The binder covers a patch of bacterial translation initiation factor IF-1 where short stretches of strand meet loops, and where greasy side chains lie among polar and acidic ones. It is a nanobody, numbered here straight along its chain, as is the target, and not by an antibody scheme.

Target: MGQRSGPRKKKKKNSGDAQVAAPKRRDVIEMDGTITQVLPNSSCKVKLVNDHEVLATLSGKMKMYRISVLPGDRVTVEFTPYDLTKGRITRRHG

Starting nanobody: EVQLVESGGGLVQAGGSLRLSCVASGIISSSNIMAWYRQPPGNERDWVATIIGSSTYYADSVKGRFTVSRDNAKNTLYLQMNSLEPEDTATYYCWDFNSNIWGQGTLVTVSS

Backbone model:
């Protein structure tokens, strides 16, 4: 009789690899800019120092600290390589 | 001032290959972040690929078929496009993120 050996969830796999939590921020890109327009849903248009205008959202950290922004505020925007036209505002400058 | 000029576009049958070039005039560092975008007829511009140093990143729709590379001695960014499909028909633009300069585009048409 063949064993119907549906895979059991007892398969313990090694997870020593889970300890390779090397820093993964080498592909994060930051650029400063100035907010030109505040939009719904914690979104803003930001004109970067290279004159590129991007759509950016407030970071969860800024929302957690209830940091608000207005047009004219200077901010730092973070991008990933996967979409350099959309960013995340991570800091407001004074 | 940086200027970018794309070339290599044209008409190709589905399944074919093309290699696009983007020649930069002006100073472009090998650490510059450069990307390819494409705009299909009547649609918005879509991201295709990014190169940062020696690292490359691809949209899911082109992964495994397209390869971005750069020749710093020639100030040239390349996009090798293999296994082309009609849905790849678009004007292809190269972009230098650091200077926010776009090329004028090169048209790729993939016929069935």
């Amino acid at each position: 009789m063949g064993q119907r050996s549906g895979p059991r969830k007892k398969k313990k796999k090694n997870s020593g690899d889970a300890q390779v939590a090397a820093p993964k921020r080498r592909d994060v890109i930051e650029m400063d800019g100035t907010i030109t327009q505040v939009l719904p849903n914690s979104s803003c248009k930001v004109k970067l120092v290279n004159d590129h205008e991007v759509l950016a959202t407030l970071s969860g950290k800024m929302k957690m600290y209830r940091i608000s922004v207005l047009p004219g505020d200077r901010v730092t925007v973070e991008f990933t390589p996967y979409d350099l036209t959309k960013g995340r505002i991570t800091r407001r400058h004074g | 001032e940086v200027q970018l000029v794309e070339s290599g576009g044209g008409l190709v049958q589905a399944g074919g290959s093309l290699r696009l070039s983007c020649v930069a005039s002006g100073i472009i560092s090998s650490s510059n972040i450069m990307a390819w975008y494409r705009q299909p007829p009547g649609n918005e511009r879509d991201w295709v690929a990014t190169i940062i140093g020696s690292s490359t990143y691809y949209a899911d729709s082109v992964k495994g078929r397209f390869t971005v590379s750069r020749d710093n001695a020639k100030n040239t960014l390349y996009l090798q496009m293999n296994s082309l499909e009609p849905e790849d028909t678009a004007t292809y633009y190269c972009w230098d993120f650091n200077s926010n300069i776009w090329g004028q585009g090169t048209l790729v048409t993939v016929s069935s």

All structures and binding changes here come from computer prediction, and none from the lab. Each trial makes one or more swaps in the template, meaning the best design so far.

## Trial 1: N98T+N100S

What happens when two CDR3 asparagines change together? In the template, N98 grazes the target's N50, while N100 rests against the target's H52 and hydrogen bonds to it.

Predicted binding is weaker, and the template stays. The model cannot place this variant reliably, so its contacts are unknown. Serine may be too short to reach H52, but this trial cannot separate the two swaps.

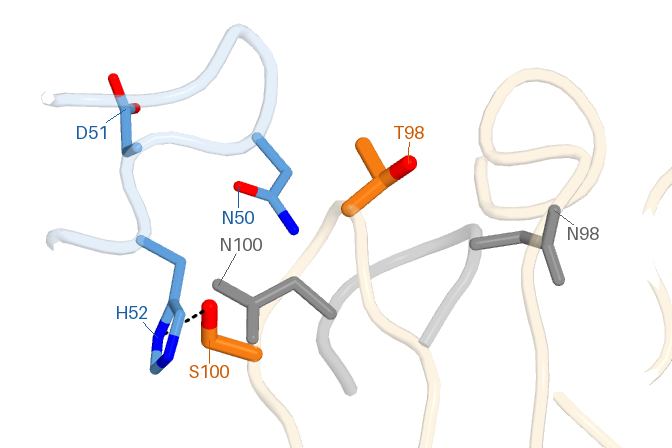
N98T+N100S near the target's N50, D51 and H52, with old side chains gray, new ones orange and target residues blue. The close-ups each come from a single predicted structure, whose polar contacts are dashed; a bond that most other predictions lack is treated as absent in the text.

## Trial 2: Y57Q

Can glutamine stand in for tyrosine in CDR2? Y57 hydrogen bonds to the target's D27 and lies against D27, P81 and Y82.

Computed binding goes down sharply, and the swap is dropped. No dependable pose emerges. Glutamine can still form hydrogen bonds, so the likely loss is the broad ring, which suits proline and aromatic neighbors.

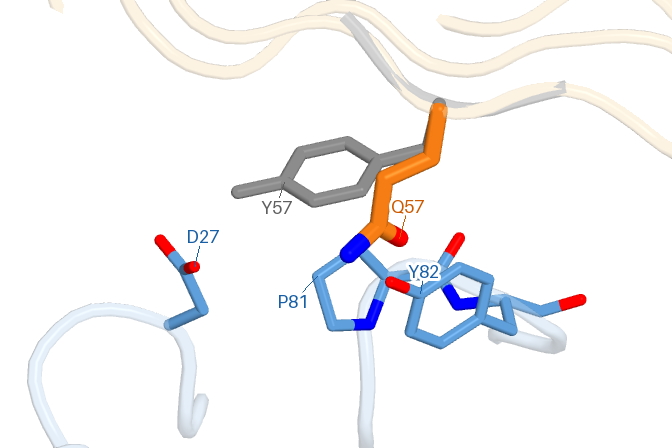
Y57Q laid onto the template's pose, with the target's D27, P81 and Y82.

## Trial 3: F97Y

What does a hydroxyl do on the ring of F97? This CDR3 residue nestles against the target's M31, F79 and L84, and its backbone hydrogen bonds to the target's N50.

The variant ranks worse and is set aside. Its placement is uncertain, but a plausible cost is burying a hydroxyl among greasy side chains that offer it no partner.

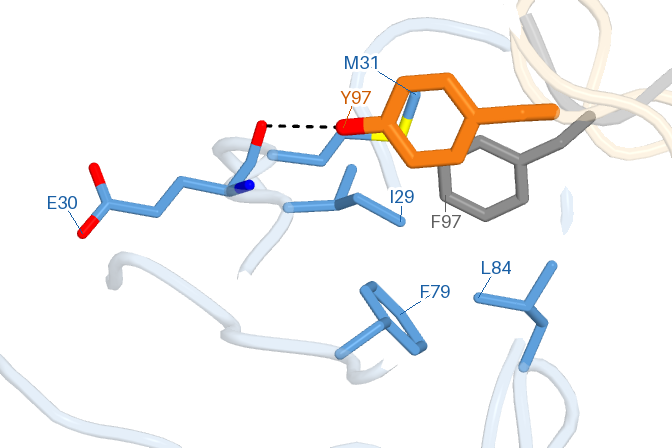
F97Y with the target's I29, E30, M31, F79 and L84.

## Trial 4: Y57M+F97L

How do aliphatic side chains fare in place of two rings? Y57 covers the target's D27, P81 and Y82, and F97 covers its M31, F79 and L84.

By the model, this variant is far less likely to bind, so neither swap is kept. There is no trustworthy pose to inspect. Both replacements are hydrophobic, which suggests that greasiness alone is not enough, though either could be responsible.

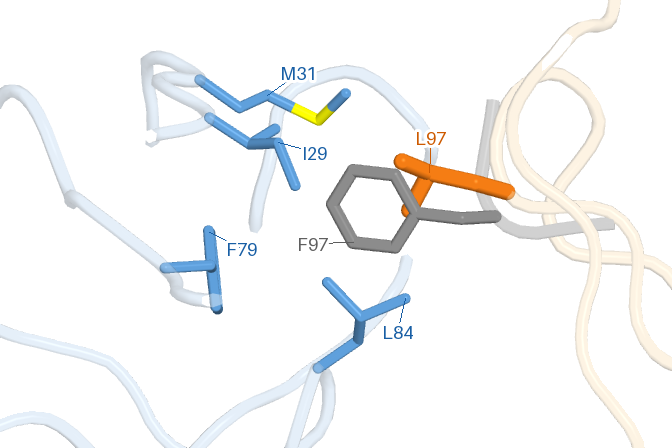
F97L laid onto the template's pose, with the target's I29, M31, F79 and L84.

## Trial 5: F97Y+N98G

What if tyrosine at 97 comes with a flexible neighbor? F97 sits on the target's M31, F79 and L84, and N98 only brushes its N50.

Predicted affinity decreases, and the template stands. The binding mode is unresolved. F97Y alone also ranks worse, so glycine apparently fails to rescue it, and its own effect is unknown.

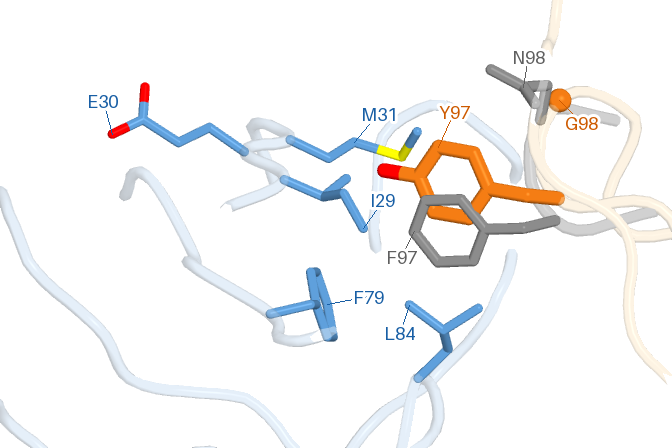
F97Y+N98G laid onto the template's pose, with the target's I29, E30, M31, F79 and L84.

## Trial 6: Y57E

How does an acid do at position 57? The tyrosine there touches the target's P81 and Y82 and hydrogen bonds to its D27.

Computed binding goes down, and Y57 stays. The model settles on no clear pose. Charge repulsion from D27 is possible, but neutral glutamine fares worse still, so the missing ring is the better shared explanation.

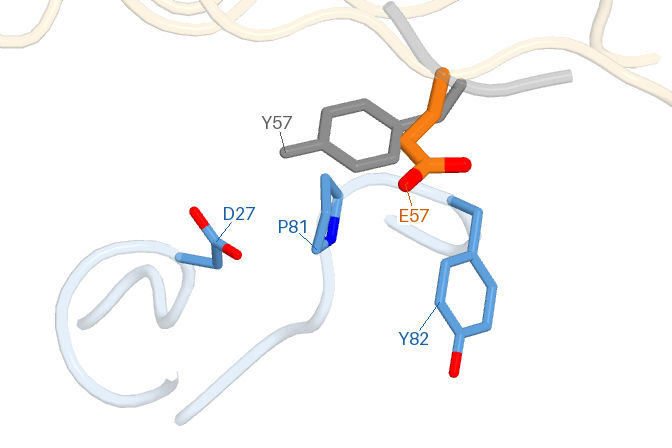
Y57E with the target's D27, P81 and Y82.

## Trial 7: T50F

What comes of a large ring at the binder's position 50? T50, in CDR2, touches the target's P81 and hydrogen bonds to its backbone.

Predicted binding is much weaker, and the swap is discarded. The variant cannot be placed with confidence. Phenylalanine has no hydroxyl for that bond and probably crowds a tight spot.

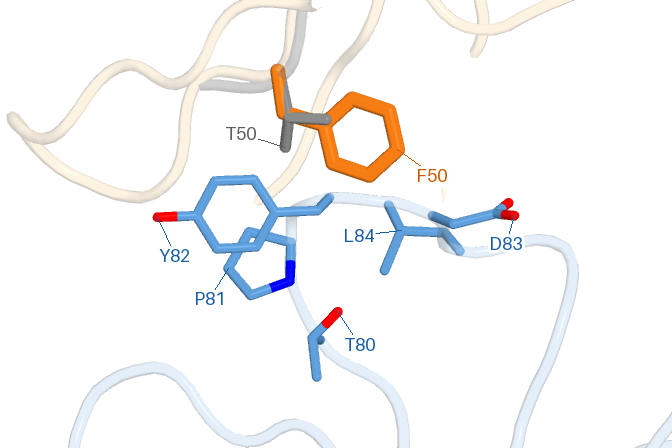
T50F laid onto the template's pose, with the target's T80, P81, Y82, D83 and L84.

## Trial 8: N98D

Does a negative charge matter at position 98? The template's asparagine makes only glancing contact with the target's N50.

The variant ranks about the same, and the template is retained. D98 hydrogen bonds to N50 through its backbone. Such a bond needs no particular side chain, which may explain the indifference.

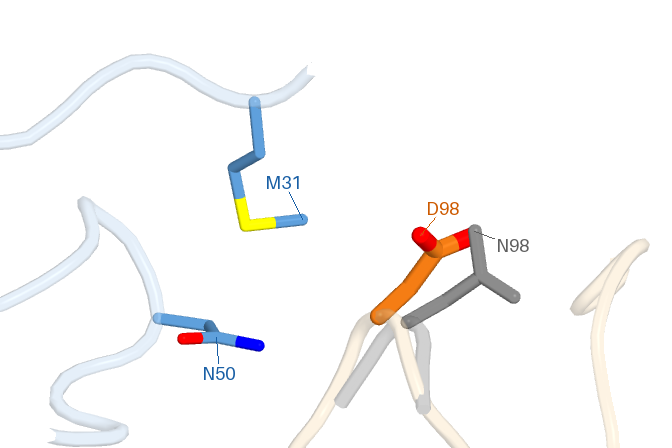
N98D with the target's M31 and N50.

## Trial 9: W95H+N100L

What if one CDR3 position becomes more polar and another greasier? W95 leans on the target's L84, and N100 touches and hydrogen bonds to its H52.

The model finds this variant less likely to bind, and it goes no further. Its pose is unreliable. Histidine offers L84 less hydrophobic surface, and leucine's side chain cannot hydrogen bond, so either swap could be the cause.

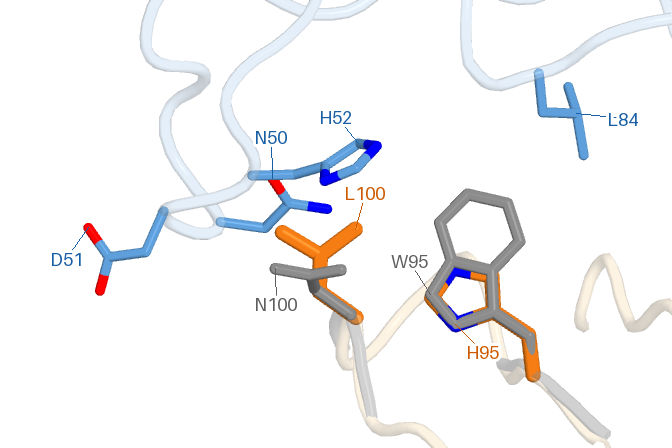
W95H+N100L laid onto the template's pose, with the target's N50, D51, H52 and L84.

## Trial 10: I33V

What does trimming one carbon from CDR1 do? I33 rests against the target's I29.

Predicted affinity increases, and this variant becomes the template. V33 keeps the I29 contact and adds the target's L84, while the binder's F97 now reaches the target's H52. The smaller side chain may let the two surfaces settle closer.

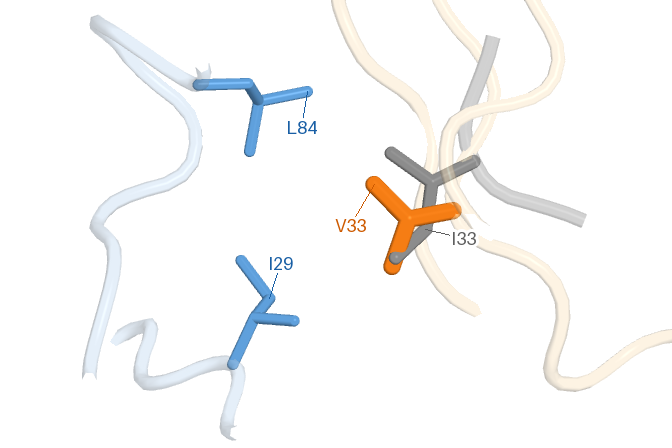
I33V with the target's I29 and L84.

## Trial 11: S99L

How does leucine fare at the edge of the interface? S99, in CDR3, scarcely meets the target's N50.

Computed binding goes up, and S99L joins I33V in the template. L99 makes no consistent contact with the target, so contacts do not explain the gain. An effect on the loop's shape is only a guess.

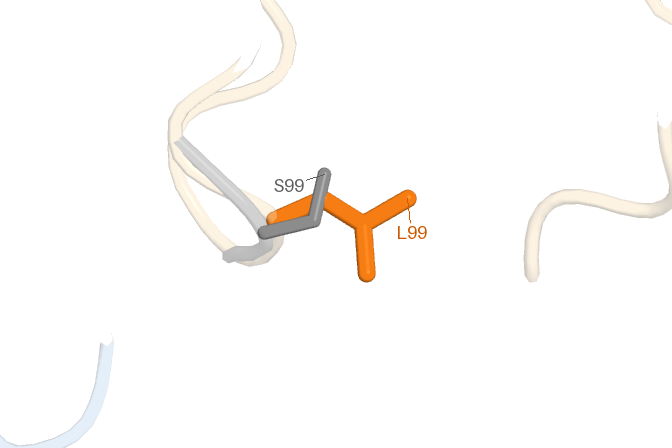
S99L, with no target residue close enough to be drawn.

## Trial 12: N98T

What does threonine at 98 do by itself? In the current template, the backbone of N98 hydrogen bonds to the target's N50.

Predicted binding is essentially unchanged, so the swap is not adopted. T98 keeps the same backbone bond. This points toward N100S as the trouble in trial 1, although the template has changed since then.

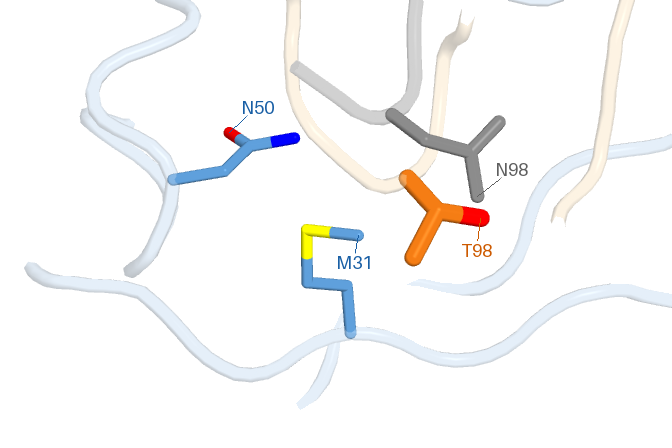
N98T with the target's M31 and N50.

## Trial 13: A35V

What follows from a little more bulk in CDR1? A35 just skims the target's L84.

Computed binding holds about level, and the template keeps alanine. V35 also only skims L84, while the binder's V33 loses its contact there. The added bulk seems to buy no useful packing.

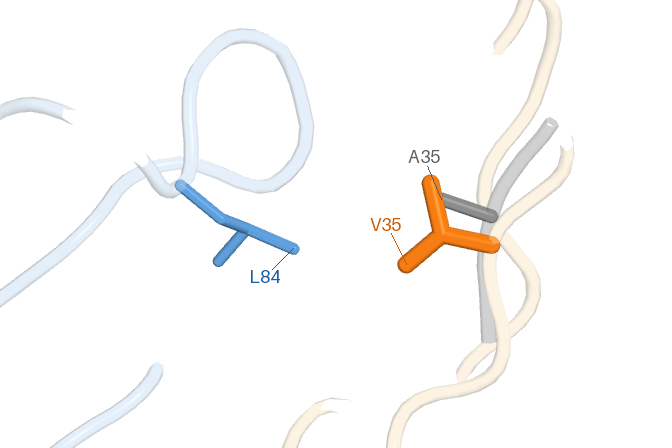
A35V with the target's L84.

## Trial 14: V33I

With L99 in place, what does restoring isoleucine at 33 do? V33 touches the target's I29 and L84.

The variant ranks worse, and valine stays. I33 touches only I29, as it does in the starting design. This mirrors trial 10 and supports the idea that the shorter side chain fits better.

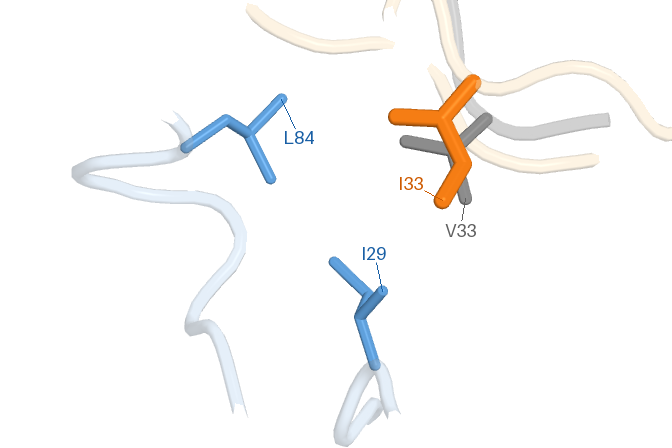
V33I with the target's I29 and L84.

## Trial 15: F97W+N98T

How does tryptophan at 97 do with threonine beside it? F97 now contacts the target's I29, M31, H52, F79 and L84, and the backbones of F97 and N98 both hydrogen bond to its N50.

Predicted binding is stronger, and both swaps enter the template. W97 gives up H52 but keeps the four hydrophobic partners and adds a hydrogen bond to the backbone of L84. Both bonds to N50 persist, and the binder's W95 gains the target's T85.

Since N98T alone makes little difference on the same template, tryptophan probably drives the gain. Its ring NH can apparently find a partner where tyrosine's hydroxyl may not.

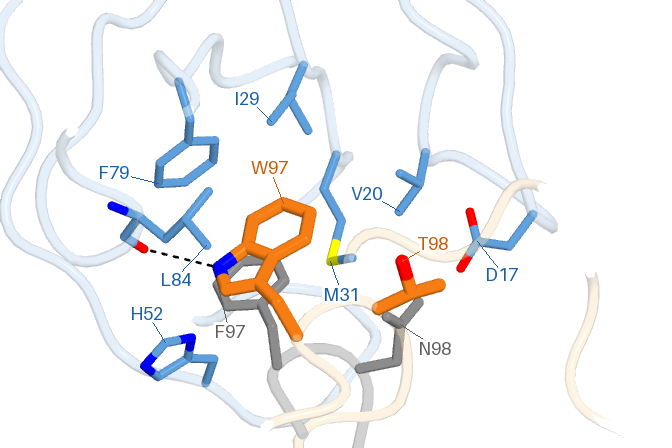
F97W+N98T with the target's D17, V20, I29, M31, H52, F79 and L84.

## Trial 16: T50L

What does leucine do at the binder's position 50? T50 still sits against the target's P81 and hydrogen bonds to its backbone.

Predicted affinity decreases steeply, and the template is unchanged. L50 touches P81 and L84, but the hydrogen bond is gone and the binder shifts. Its S55 and N100 gain hydrogen bonds to the target's D27 and H52, respectively, while V33 loses L84 and W95 loses T85. As with phenylalanine, extra bulk without a hydroxyl seems to disturb the fit.

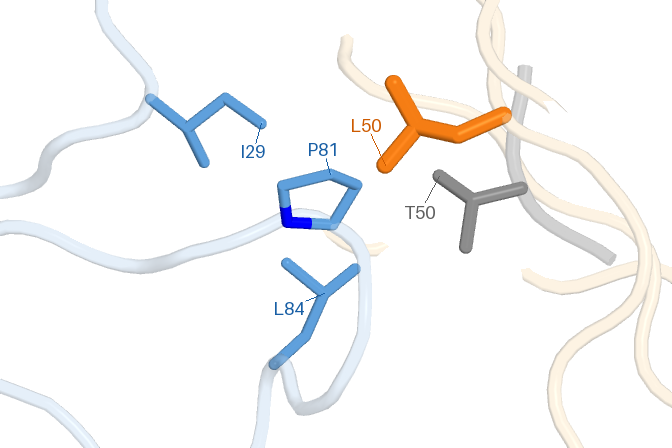
T50L with the target's I29, P81 and L84.

## The design and its target

The best design comes from trial 15 and carries I33V+F97W+N98T+S99L. It ranks far better than the start, though its predicted interface is only moderately certain.

Final nanobody: EVQLVESGGGLVQAGGSLRLSCVASGIISSSNVMAWYRQPPGNERDWVATIIGSSTYYADSVKGRFTVSRDNAKNTLYLQMNSLEPEDTATYYCWDWTLNIWGQGTLVTVSS

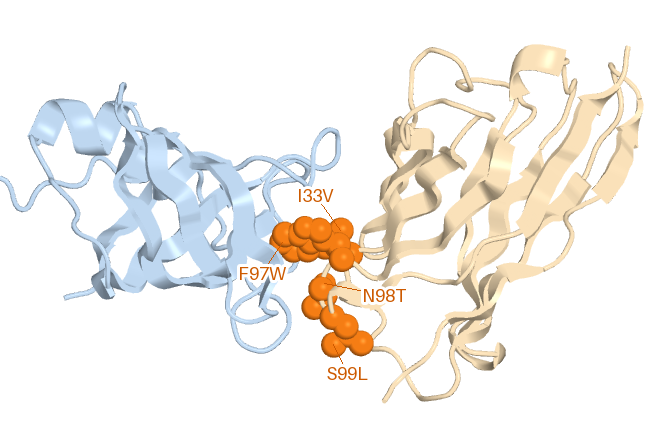
The final complex, with the target pale blue, the binder pale orange and side chains that differ from the start as orange spheres.

The predictions favor covering the target's hydrophobic I29, M31, F79 and L84 with a large aromatic at binder position 97, ideally tryptophan, which also bonds to the L84 backbone. Valine suits position 33 better than isoleucine. Around the target's D27, P81 and Y82, they favor tyrosine at 57 and a small, hydrogen-bonding threonine at 50.

The binder's W47, I52 and W95 add packing, and N100 meets the target's N50 and H52, but none of these is tested alone. Position 98 bonds through its backbone and accepts asparagine, aspartate or threonine, while leucine at 99 is favored for unclear reasons. The model argues against bulky hydrophobic residues at 50, giving up the ring at 57, and tyrosine at 97.